# Design review of a nanobody against PduA

The target was the propanediol utilization polyhedral body protein PduA, from the Klebsiella/Raoultella group.

Target sequence: MKSLGVIETRGLVAAVQAVDAACKSAGVSCIGYRKVGSGLVSVCFEGEISAIHTAIERGVAVAALIDPQVKSLTIARPERSVVDALSTLKGRPPRAERCRAA

Starting nanobody, numbered sequentially along the chain: QVQLQESGGGLVQAGGSLKLSCTASGLTSSIHGMGWFRQIARKKREFVASIYSIAGLINYLDSVKGRFIISRDDAKNTLYLQMNSLKPEDTAVYYCAASRSTEYSLDPSTFDYWGQGTQVTVSS

Predicted structure:
């Protein structure tokens, strides 16, 4: 079963840095990122729960250097409704992209 | 410390509506998720609805989907529960709860702060 992690930053630069750091630190896939309005960008990761925790810790640490108010959430056992909510926050479905391609 | 204060409970006829409010005060910047739970006499607290700040994740108990709407006013630090099409089985003490965890959960044991509760009674 795959777990999810979300990092939300103000600005794309912080989000890109978070994705880069997260994917380099653990075996997670970035399944998409979305502009959620008001300058906020959410990035979503998929992987084993321990990898998600490592990726989120590292991604947040790096993103915080640019956006001190960066936020995160870990979802260990995502129900379908949670996956769907993440895919429709901006009206677009998630993409199944590997984090190393970012 | 976070303090939660519920209001808006009362007596209503079946088919009616009520809107519950929960105002949070104190160190509210540490709160990542909030929710409503209810307790029918002699039973454990039951999850009703939740909202997490990141991504705006909302979840509902199946039996209230389509009838209850959770929302939050960040400026007022207030959580709401609009309860429509109320049924006698919705009669309970409703509690507001908040979690400091960045781990998503619907389990009441994972919520750190609780209000004192507000009685909702739905009569036939």
């Amino acid at each position: 079963m795959k777990s999810l992690g979300v990092i939300e930053t103000r600005g794309l630069v912080a989000a890109v840095q978070a994705v880069d750091a997260a994917c380099k630190s653990a075996g997670v896939s970035c399944i998409g990122y979305r502009k959620v309005g008001s300058g906020l960008v959410s990035v979503c990761f998929e992987g084993e729960i321990s990898a998600i925790h490592t990726a989120i810790e590292r991604g947040v640490a790096v993103a915080a250097l640019i956006d001190p108010q960066v936020k995160s959430l870990t979802i260990a056992r995502p129900e379908r409704s949670v996956v769907d909510a993440l895919s429709t926050l901006k009206g677009r479905p998630p993409r199944a992209e590997r984090c190393r391609a970012a | 410390q976070v303090q939660l204060q519920e209001s808006g409970g009362g007596l209503v006829q079946a088919g009616g509506s009520l809107k519950l409010s929960c105002t949070a005060s104190g160190l509210t910047s540490s709160i990542h998720g909030m929710g409503w739970f209810r307790q029918i006499a002699r039973k454990k607290r039951e999850f009703v609805a939740s909202i997490y700040s990141i991504a705006g994740l909302i979840n509902y108990l199946d039996s209230v989907k389509g009838r209850f709407i959770i929302s939050r006013d960040d400026a007022k630090n207030t959580l709401y529960l609009q309860m429509n099409s109320l049924k006698p089985e919705d009669t309970a003490v409703y509690y507001c709860a908040a979690s400091r965890s960045t781990e998503y959960s619907l389990d009441p044991s994972t919520f750190d702060y609780w209000g004192q509760g507000t009685q909702v009674t739905v009569s036939s």

All structures and binding outcomes here were predicted by computer, and none was measured.

## Mutant 1: E103T, Y104M and L106V

These swaps fell in the binder's CDR3. E103 had hydrogen-bonded to target H53 and rested against T74. Y104 had touched target L73, I75 and V82 while pairing backbones with T74, and L106 had made no lasting contact.

The mutant's predicted affinity decreased sharply, so the starting design remained the current lead. No reliable complex emerged, and the loss could not be assigned to any one swap.

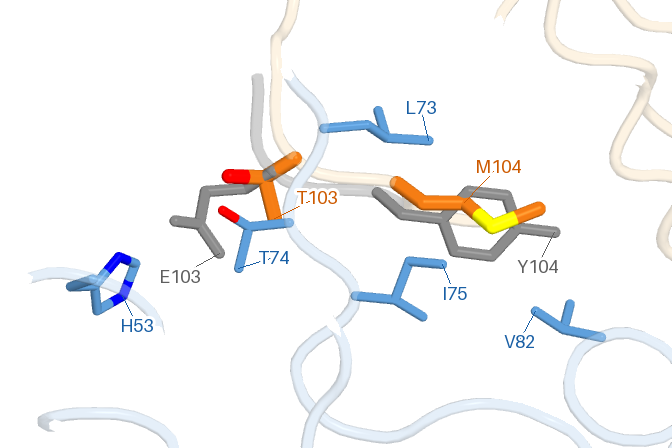
Y104M and E103T near target H53, L73, T74, I75 and V82, with old side chains gray, new ones orange and target residues blue. Each close-up shows one of several predicted models, with close polar atoms joined by dashes; only those that persist from model to model count as bonds in the text.

## Mutant 2: A55F

Binder A55, in CDR2, had only grazed target E8 and L86. A55F appeared inconsequential for predicted binding and was not kept.

The ring reached target V6, S42, L86 and L89. Binder N59 gained a hydrogen bond to target S81, while binder L57 lost contact with target V82. The added hydrophobic contact may have been offset by this rearrangement.

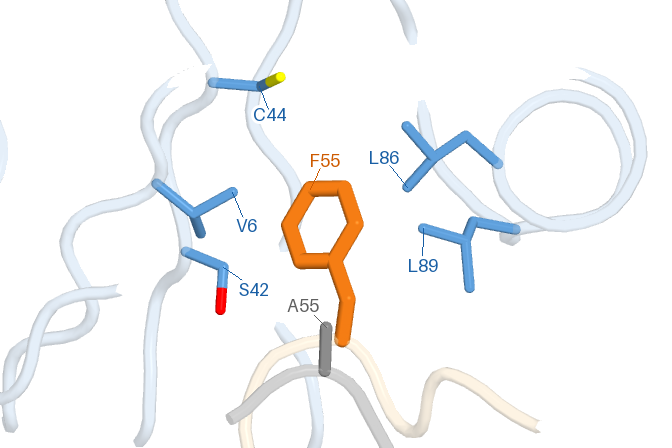
A55F beside target V6, S42, L86 and L89.

## Mutant 3: I54L, A55P and T102Y

In CDR2, I54 had nestled among target V6, I7, E8, K71, S72 and L73, and A55 had brushed target E8 and L86. In CDR3, T102 had paired backbones with target T74.

Following these swaps, the target was expected to be bound far worse than by the current lead. The binder could not be placed reliably. Altered branching, a constrained backbone or a bulky ring could each have spoiled the fit.

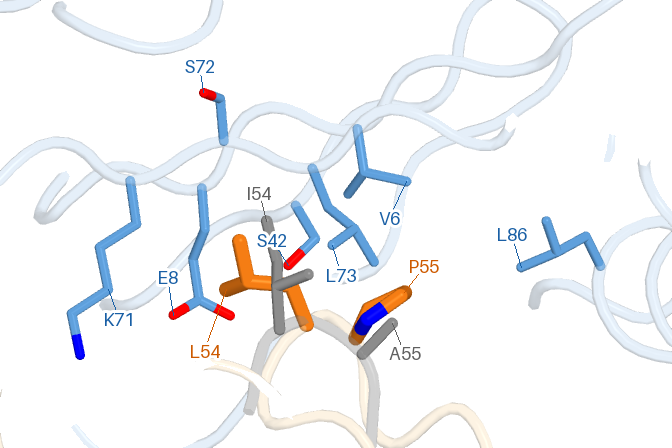
I54L and A55P with target V6, E8, K71, S72, L73 and L86.

## Mutant 4: Y104P

Binder Y104 had laid its side chain against target L73, I75 and V82 and hydrogen-bonded to the T74 backbone through its own. With Y104P, the binder was predicted to hold the target much less firmly.

No dependable arrangement was found. Proline lacks an amide hydrogen and restricts the backbone, so it probably disrupted pairing with the target strand.

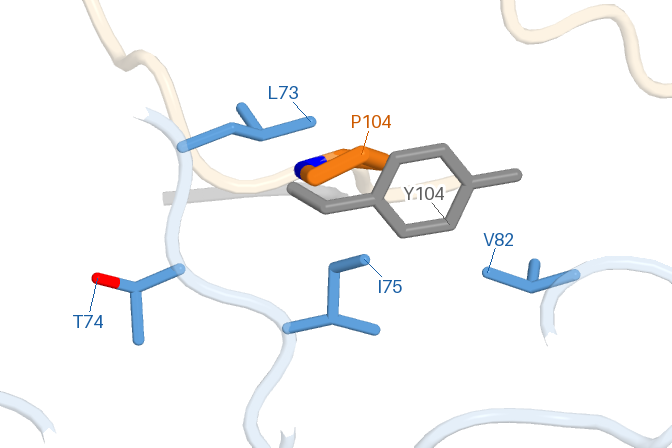
Y104P laid onto the earlier design's pose, beside target L73, T74, I75 and V82.

## Mutant 5: L57R

L57, in CDR2, had leaned on the target's helical residues V82 and L86. The verdict on L57R was far worse predicted binding.

Its contacts could not be established. A likely reason was the cost of bringing a charged group against these nonpolar side chains.

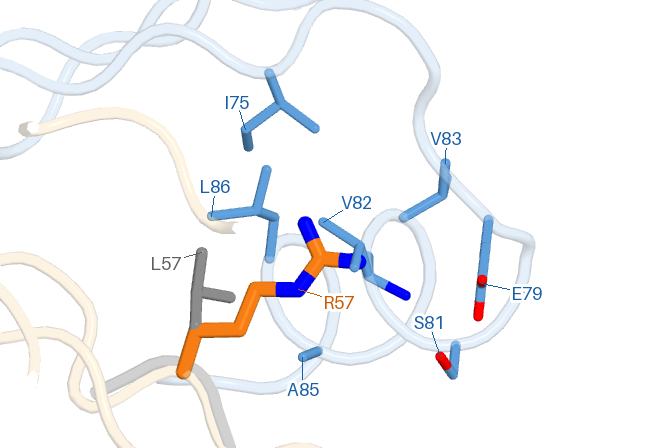
L57R laid onto the earlier design's pose, near target I75, S81, V82, A85 and L86.

## Mutant 6: L57Y

The same binder leucine, beside target V82 and L86, became tyrosine. When L57Y was introduced, the modelled complex was weaker, and the starting design stayed the current lead.

Y57 touched target L73, I75 and V82, while binder Y104 lost its contact with V82. The larger ring seemed to compete for a surface that CDR3 already covered.

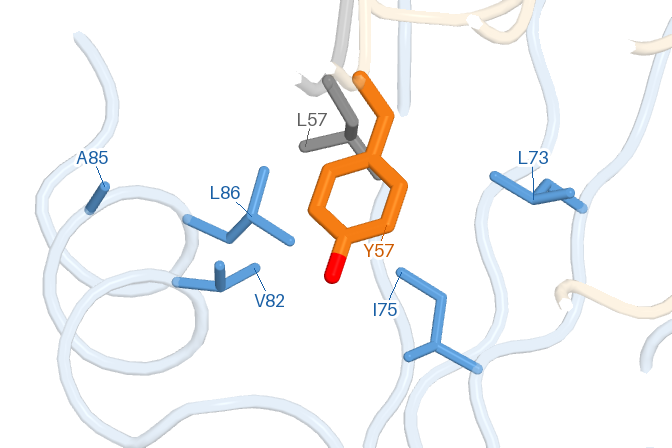
L57Y with target L73, I75, V82, A85 and L86.

## Mutant 7: G33A and A55L

G33, in CDR1, had no persistent target contact, and A55, in CDR2, had only skimmed target E8 and L86. Predicted affinity increased, and this mutant became the current lead.

L55 met target V6, while A33 stayed off the target. Binder N59 gained a hydrogen bond to target S81 and binder T102 met target S72, although binder I54 lost target I7. Leucine may have filled hydrophobic space and alanine may have steadied CDR1, but their effects were not separated.

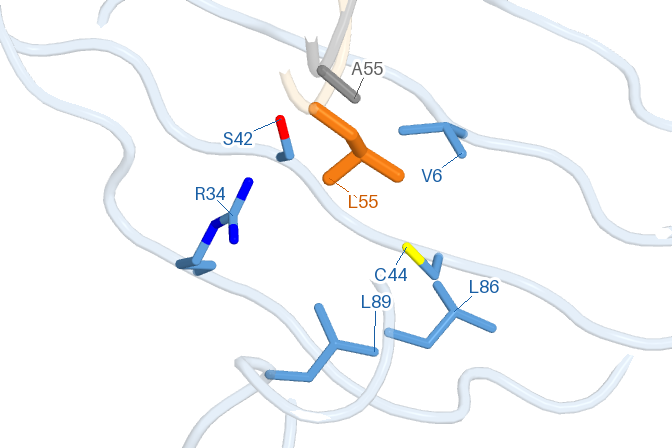
A55L among target V6, R34, S42, L86 and L89.

## Mutant 8: I54R

Binder I54 had sat against target V6, E8, K71, S72 and L73, all in strands. I54R appeared highly detrimental to predicted binding and was dropped.

The mutant gave no trustworthy complex. Although target E8 offered an opposite charge, arginine was probably too long and polar for this snug site, which also bordered target K71.

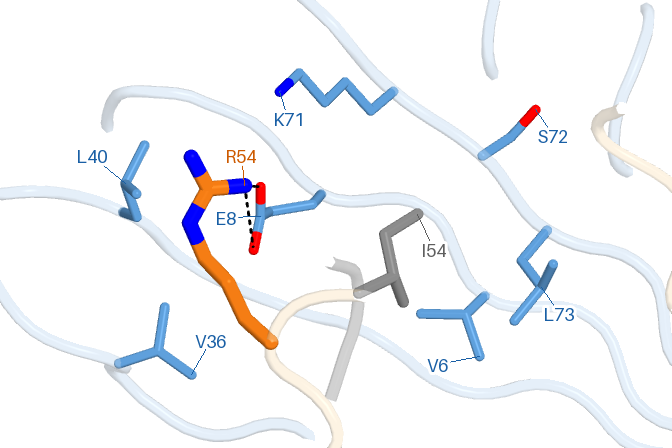
I54R near target V6, E8, K71, S72 and L73.

## Mutant 9: E103L, Y104M and L106T

In CDR3, E103 had touched target T74 and hydrogen-bonded to H53. Y104 had covered target L73, I75 and V82 and paired backbones with T74, while L106 had no stable contact. Following these swaps, the target was expected to be bound better, and all were carried into the current lead.

L103 rested on target T74 without the H53 bond, and M104 preserved the tyrosine's contacts. Binder L55 gained target S42 and L89, binder L57 gained target L86, and binder N59 lost its bond to target S81. Mutant 1 had also carried Y104M, so the choices at 103 and 106, or the intervening G33A and A55L, presumably made the difference.

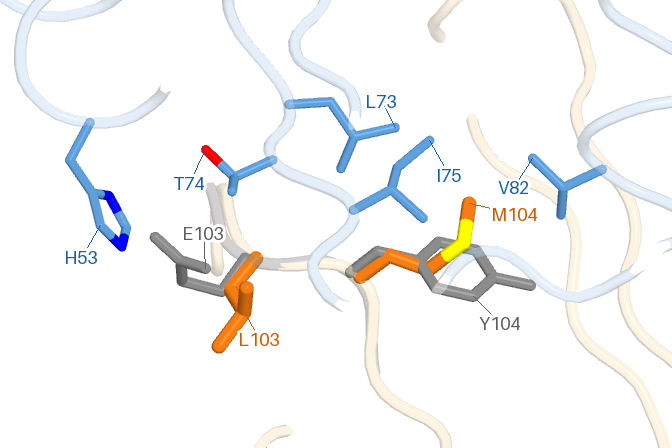
Y104M and E103L against target H53, L73, T74, I75 and V82.

## Mutant 10: S29V, L55A and L103N

S29, in CDR1, had lightly touched target K71. Binder L55 had contacted target V6, S42 and L89, and binder L103 had lain on target T74.

With these swaps, the binder held the target far less firmly in the prediction, and none was retained. No clear binding geometry emerged. Removing leucines from both CDR2 and CDR3 plausibly cost hydrophobic contact, though S29V could also have contributed.

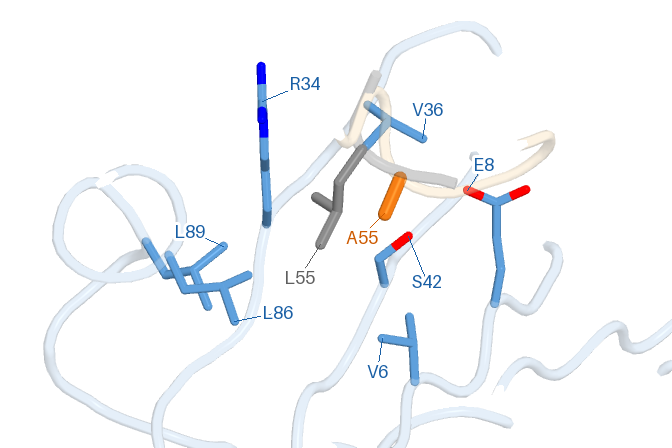
L55A with target V6, S42, L86 and L89.

## Mutant 11: H32N

H32, in CDR1, had made only glancing contact with target K71. The H32N mutant came out as a better predicted binder and became the current lead.

N32 remained at the fringe of target K71, but binder S53 gained a hydrogen bond to that lysine. The benefit therefore seemed indirect, with the smaller side chain perhaps letting K71 settle against CDR2.

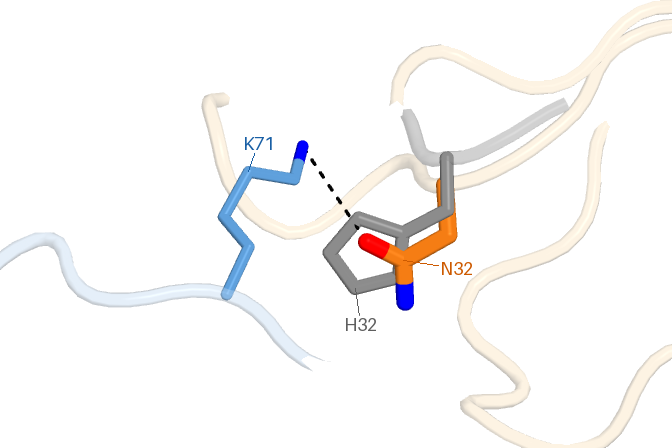
H32N beside target K71.

## Mutant 12: L103F

Binder L103 had rested against target T74. When L103F was introduced, the computed complex was about as tight as before, and the current lead kept leucine.

F103 spread across target H53, T74 and A76. The position evidently had room for a ring, but the contacts did not explain why wider coverage brought no gain.

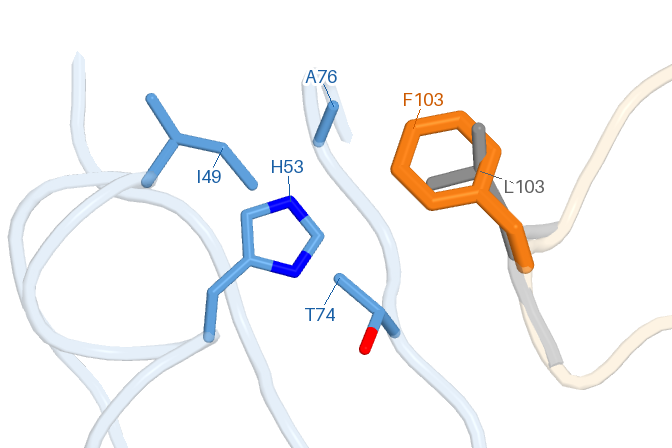
L103F near target I49, H53, T74 and A76.

## Mutant 13: S53V and L55F

In CDR2, S53 had hydrogen-bonded to target K71, and L55 had touched target S42. The mutant's predicted affinity decreased greatly.

V53 lay against target K71 without the hydrogen bond. F55 reached target R34, V36, S42 and L86, and binder I54 gained target L73. Since phenylalanine at 55 had been tolerated in mutant 2, the missing serine hydroxyl was a plausible cause, although here the ring replaced leucine in a different background.

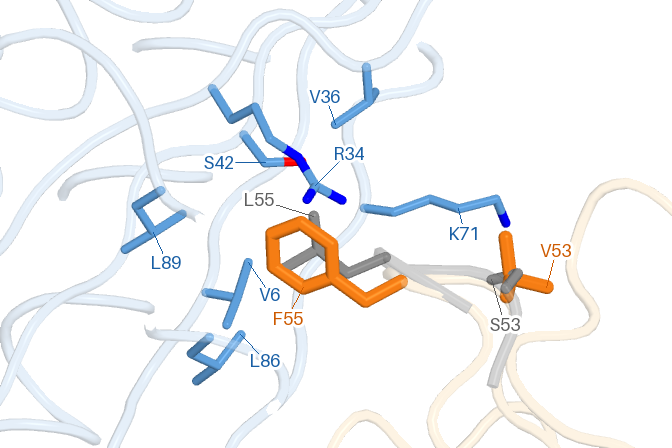
L55F and S53V with target R34, V36, S42, K71 and L86.

## Mutant 14: I54N and I58Y

Binder I54 had fitted against target V6, E8, K71 and S72, while I58, also in CDR2, had just brushed target S81. Together, the swaps appeared strongly detrimental to predicted binding.

The binder's placement was uncertain. A polar amide at the closely surrounded position 54 seemed the likelier problem, but I58Y was never tested alone.

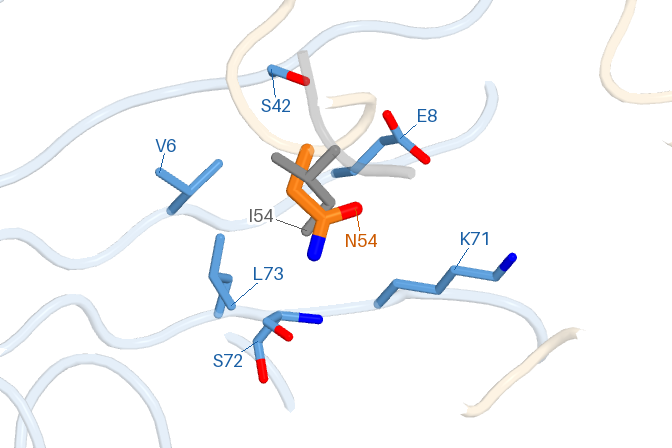
I54N among target V6, E8, K71, S72 and L73.

## Mutant 15: S53T and L55A

Binder S53 had supplied a hydrogen bond to target K71, and binder L55 had met target S42. Following these swaps, the target was expected to be bound worse than by the current lead.

T53 only grazed target E8 and K71. The A55 backbone hydrogen-bonded to target E8 and R34, and binder I54 gained target L73. These additions apparently did not repay the lost K71 bond and leucine contact. Threonine kept a hydroxyl, but its extra methyl may have misdirected it.

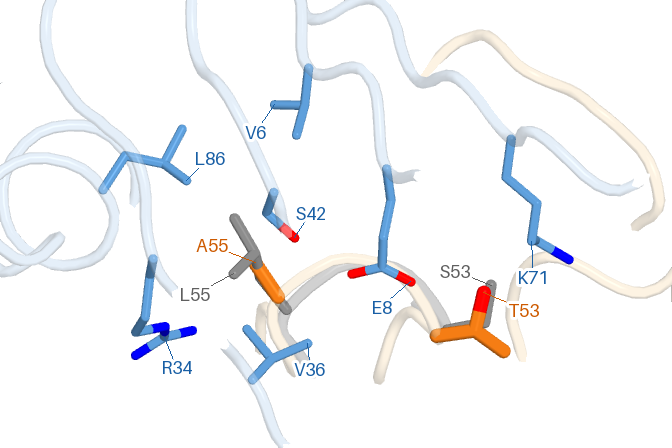
L55A and S53T near target E8, R34, S42 and K71.

## Mutant 16: L57Y and T102M

In the current lead, L57 had sat loosely beside target L73, I75, A85 and L86, and binder T102 had paired backbones with target T74. With both swaps, the binder was modelled as holding the target far less firmly.

No credible complex was obtained. L57Y had already been unfavorable alone, and losing a strand-favoring threonine may have further unsettled CDR3.

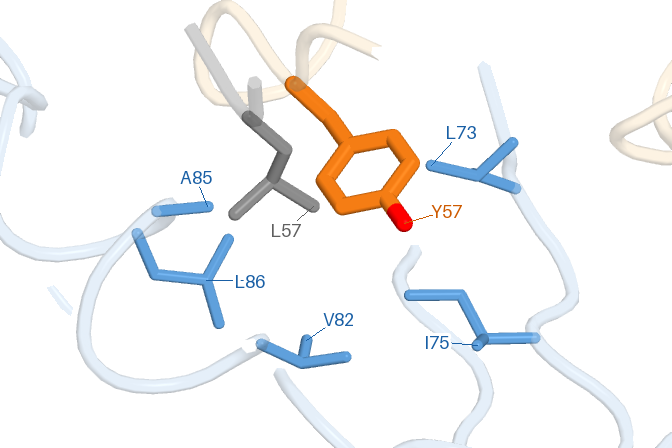
L57Y beside target L73, I75, V82, A85 and L86.

## Mutant 17: S29N, S53P and I58V

Binder S29 had skimmed target K71, binder S53 had hydrogen-bonded to it, and binder I58 had grazed target S81. The result for this mutant was much worse predicted binding.

N29 still skimmed the lysine, P53 and V58 made no lasting contact, and binder I54 gained target L73. Proline removed the hydroxyl and may have distorted CDR2, though its effect was not isolated.

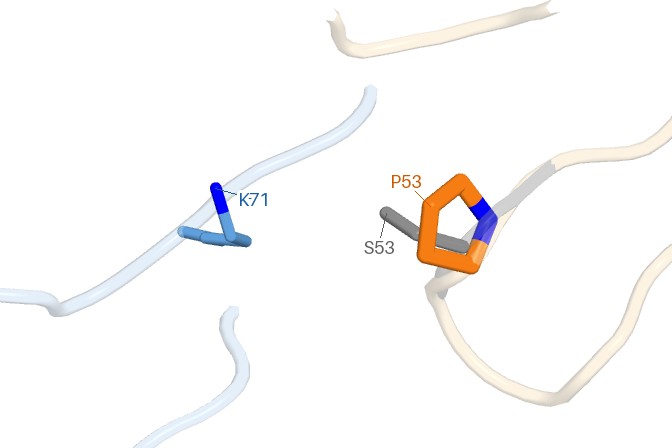
S53P next to target K71.

## Mutant 18: I54R

Binder I54, by then in contact with target V6, E8, K71 and S72, again became arginine. When I54R was introduced, the predicted complex was far weaker, and the current lead stood.

As in mutant 8, no reliable placement emerged, suggesting that the intervening swaps had not made this site receptive to a long, charged side chain.

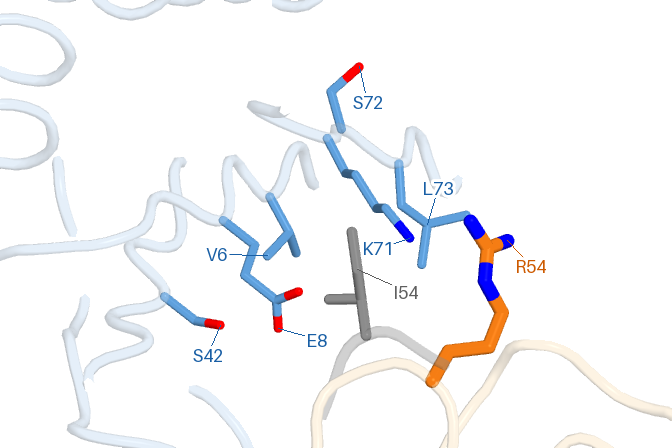
I54R with target V6, E8, S42, K71, S72 and L73.

## The final design and what the predictions favored

The best design was mutant 11, carrying H32N, G33A, A55L, E103L, Y104M and L106T. It was predicted to bind far better than the start, with a confidently modelled interface.

Final sequence: QVQLQESGGGLVQAGGSLKLSCTASGLTSSINAMGWFRQIARKKREFVASIYSILGLINYLDSVKGRFIISRDDAKNTLYLQMNSLKPEDTAVYYCAASRSTLMSTDPSTFDYWGQGTQVTVSS

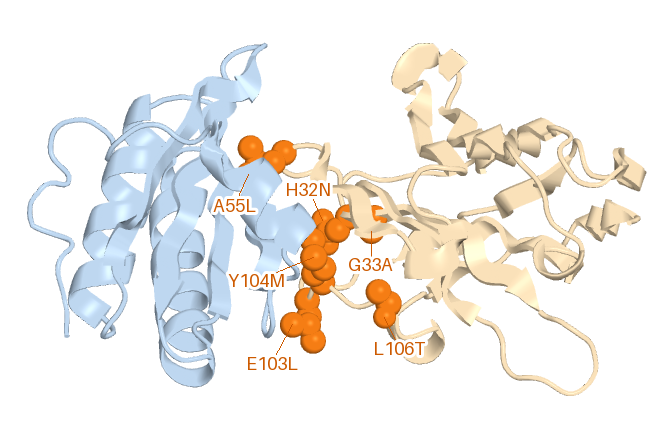
The whole final complex, with the target pale blue, the binder pale orange and side chains that differ from the start as orange spheres.

The predictions favored a binder built around the target strand from K71 to I75. In CDR3, T102 and M104 paired backbones with target T74. Position 104 suited a large, mostly nonpolar side chain, methionine or tyrosine, over target L73 and I75. At 103, leucine and phenylalanine served about equally.

In CDR2, the preference was for isoleucine at 54, against target V6, E8, K71 and S72, and serine at 53, hydrogen-bonded to K71. Every mutant that changed either fared worse, though only I54R was tested alone. Leucine was favored at 57 and, on evidence from combined swaps, at 55. In CDR1, asparagine at 32 seemed to support the serine's bond. Binder Y52 against target L73 and the binder I31 backbone bond to target K71 completed the interface, but neither residue was varied.

The predictions argued against arginine at binder positions 54 and 57, tyrosine at 57, proline at 104 and, less certainly, any replacement of S53. They also gave no reward for bulk alone, since phenylalanine at 55 or 103 touched more of the target without improving predicted binding.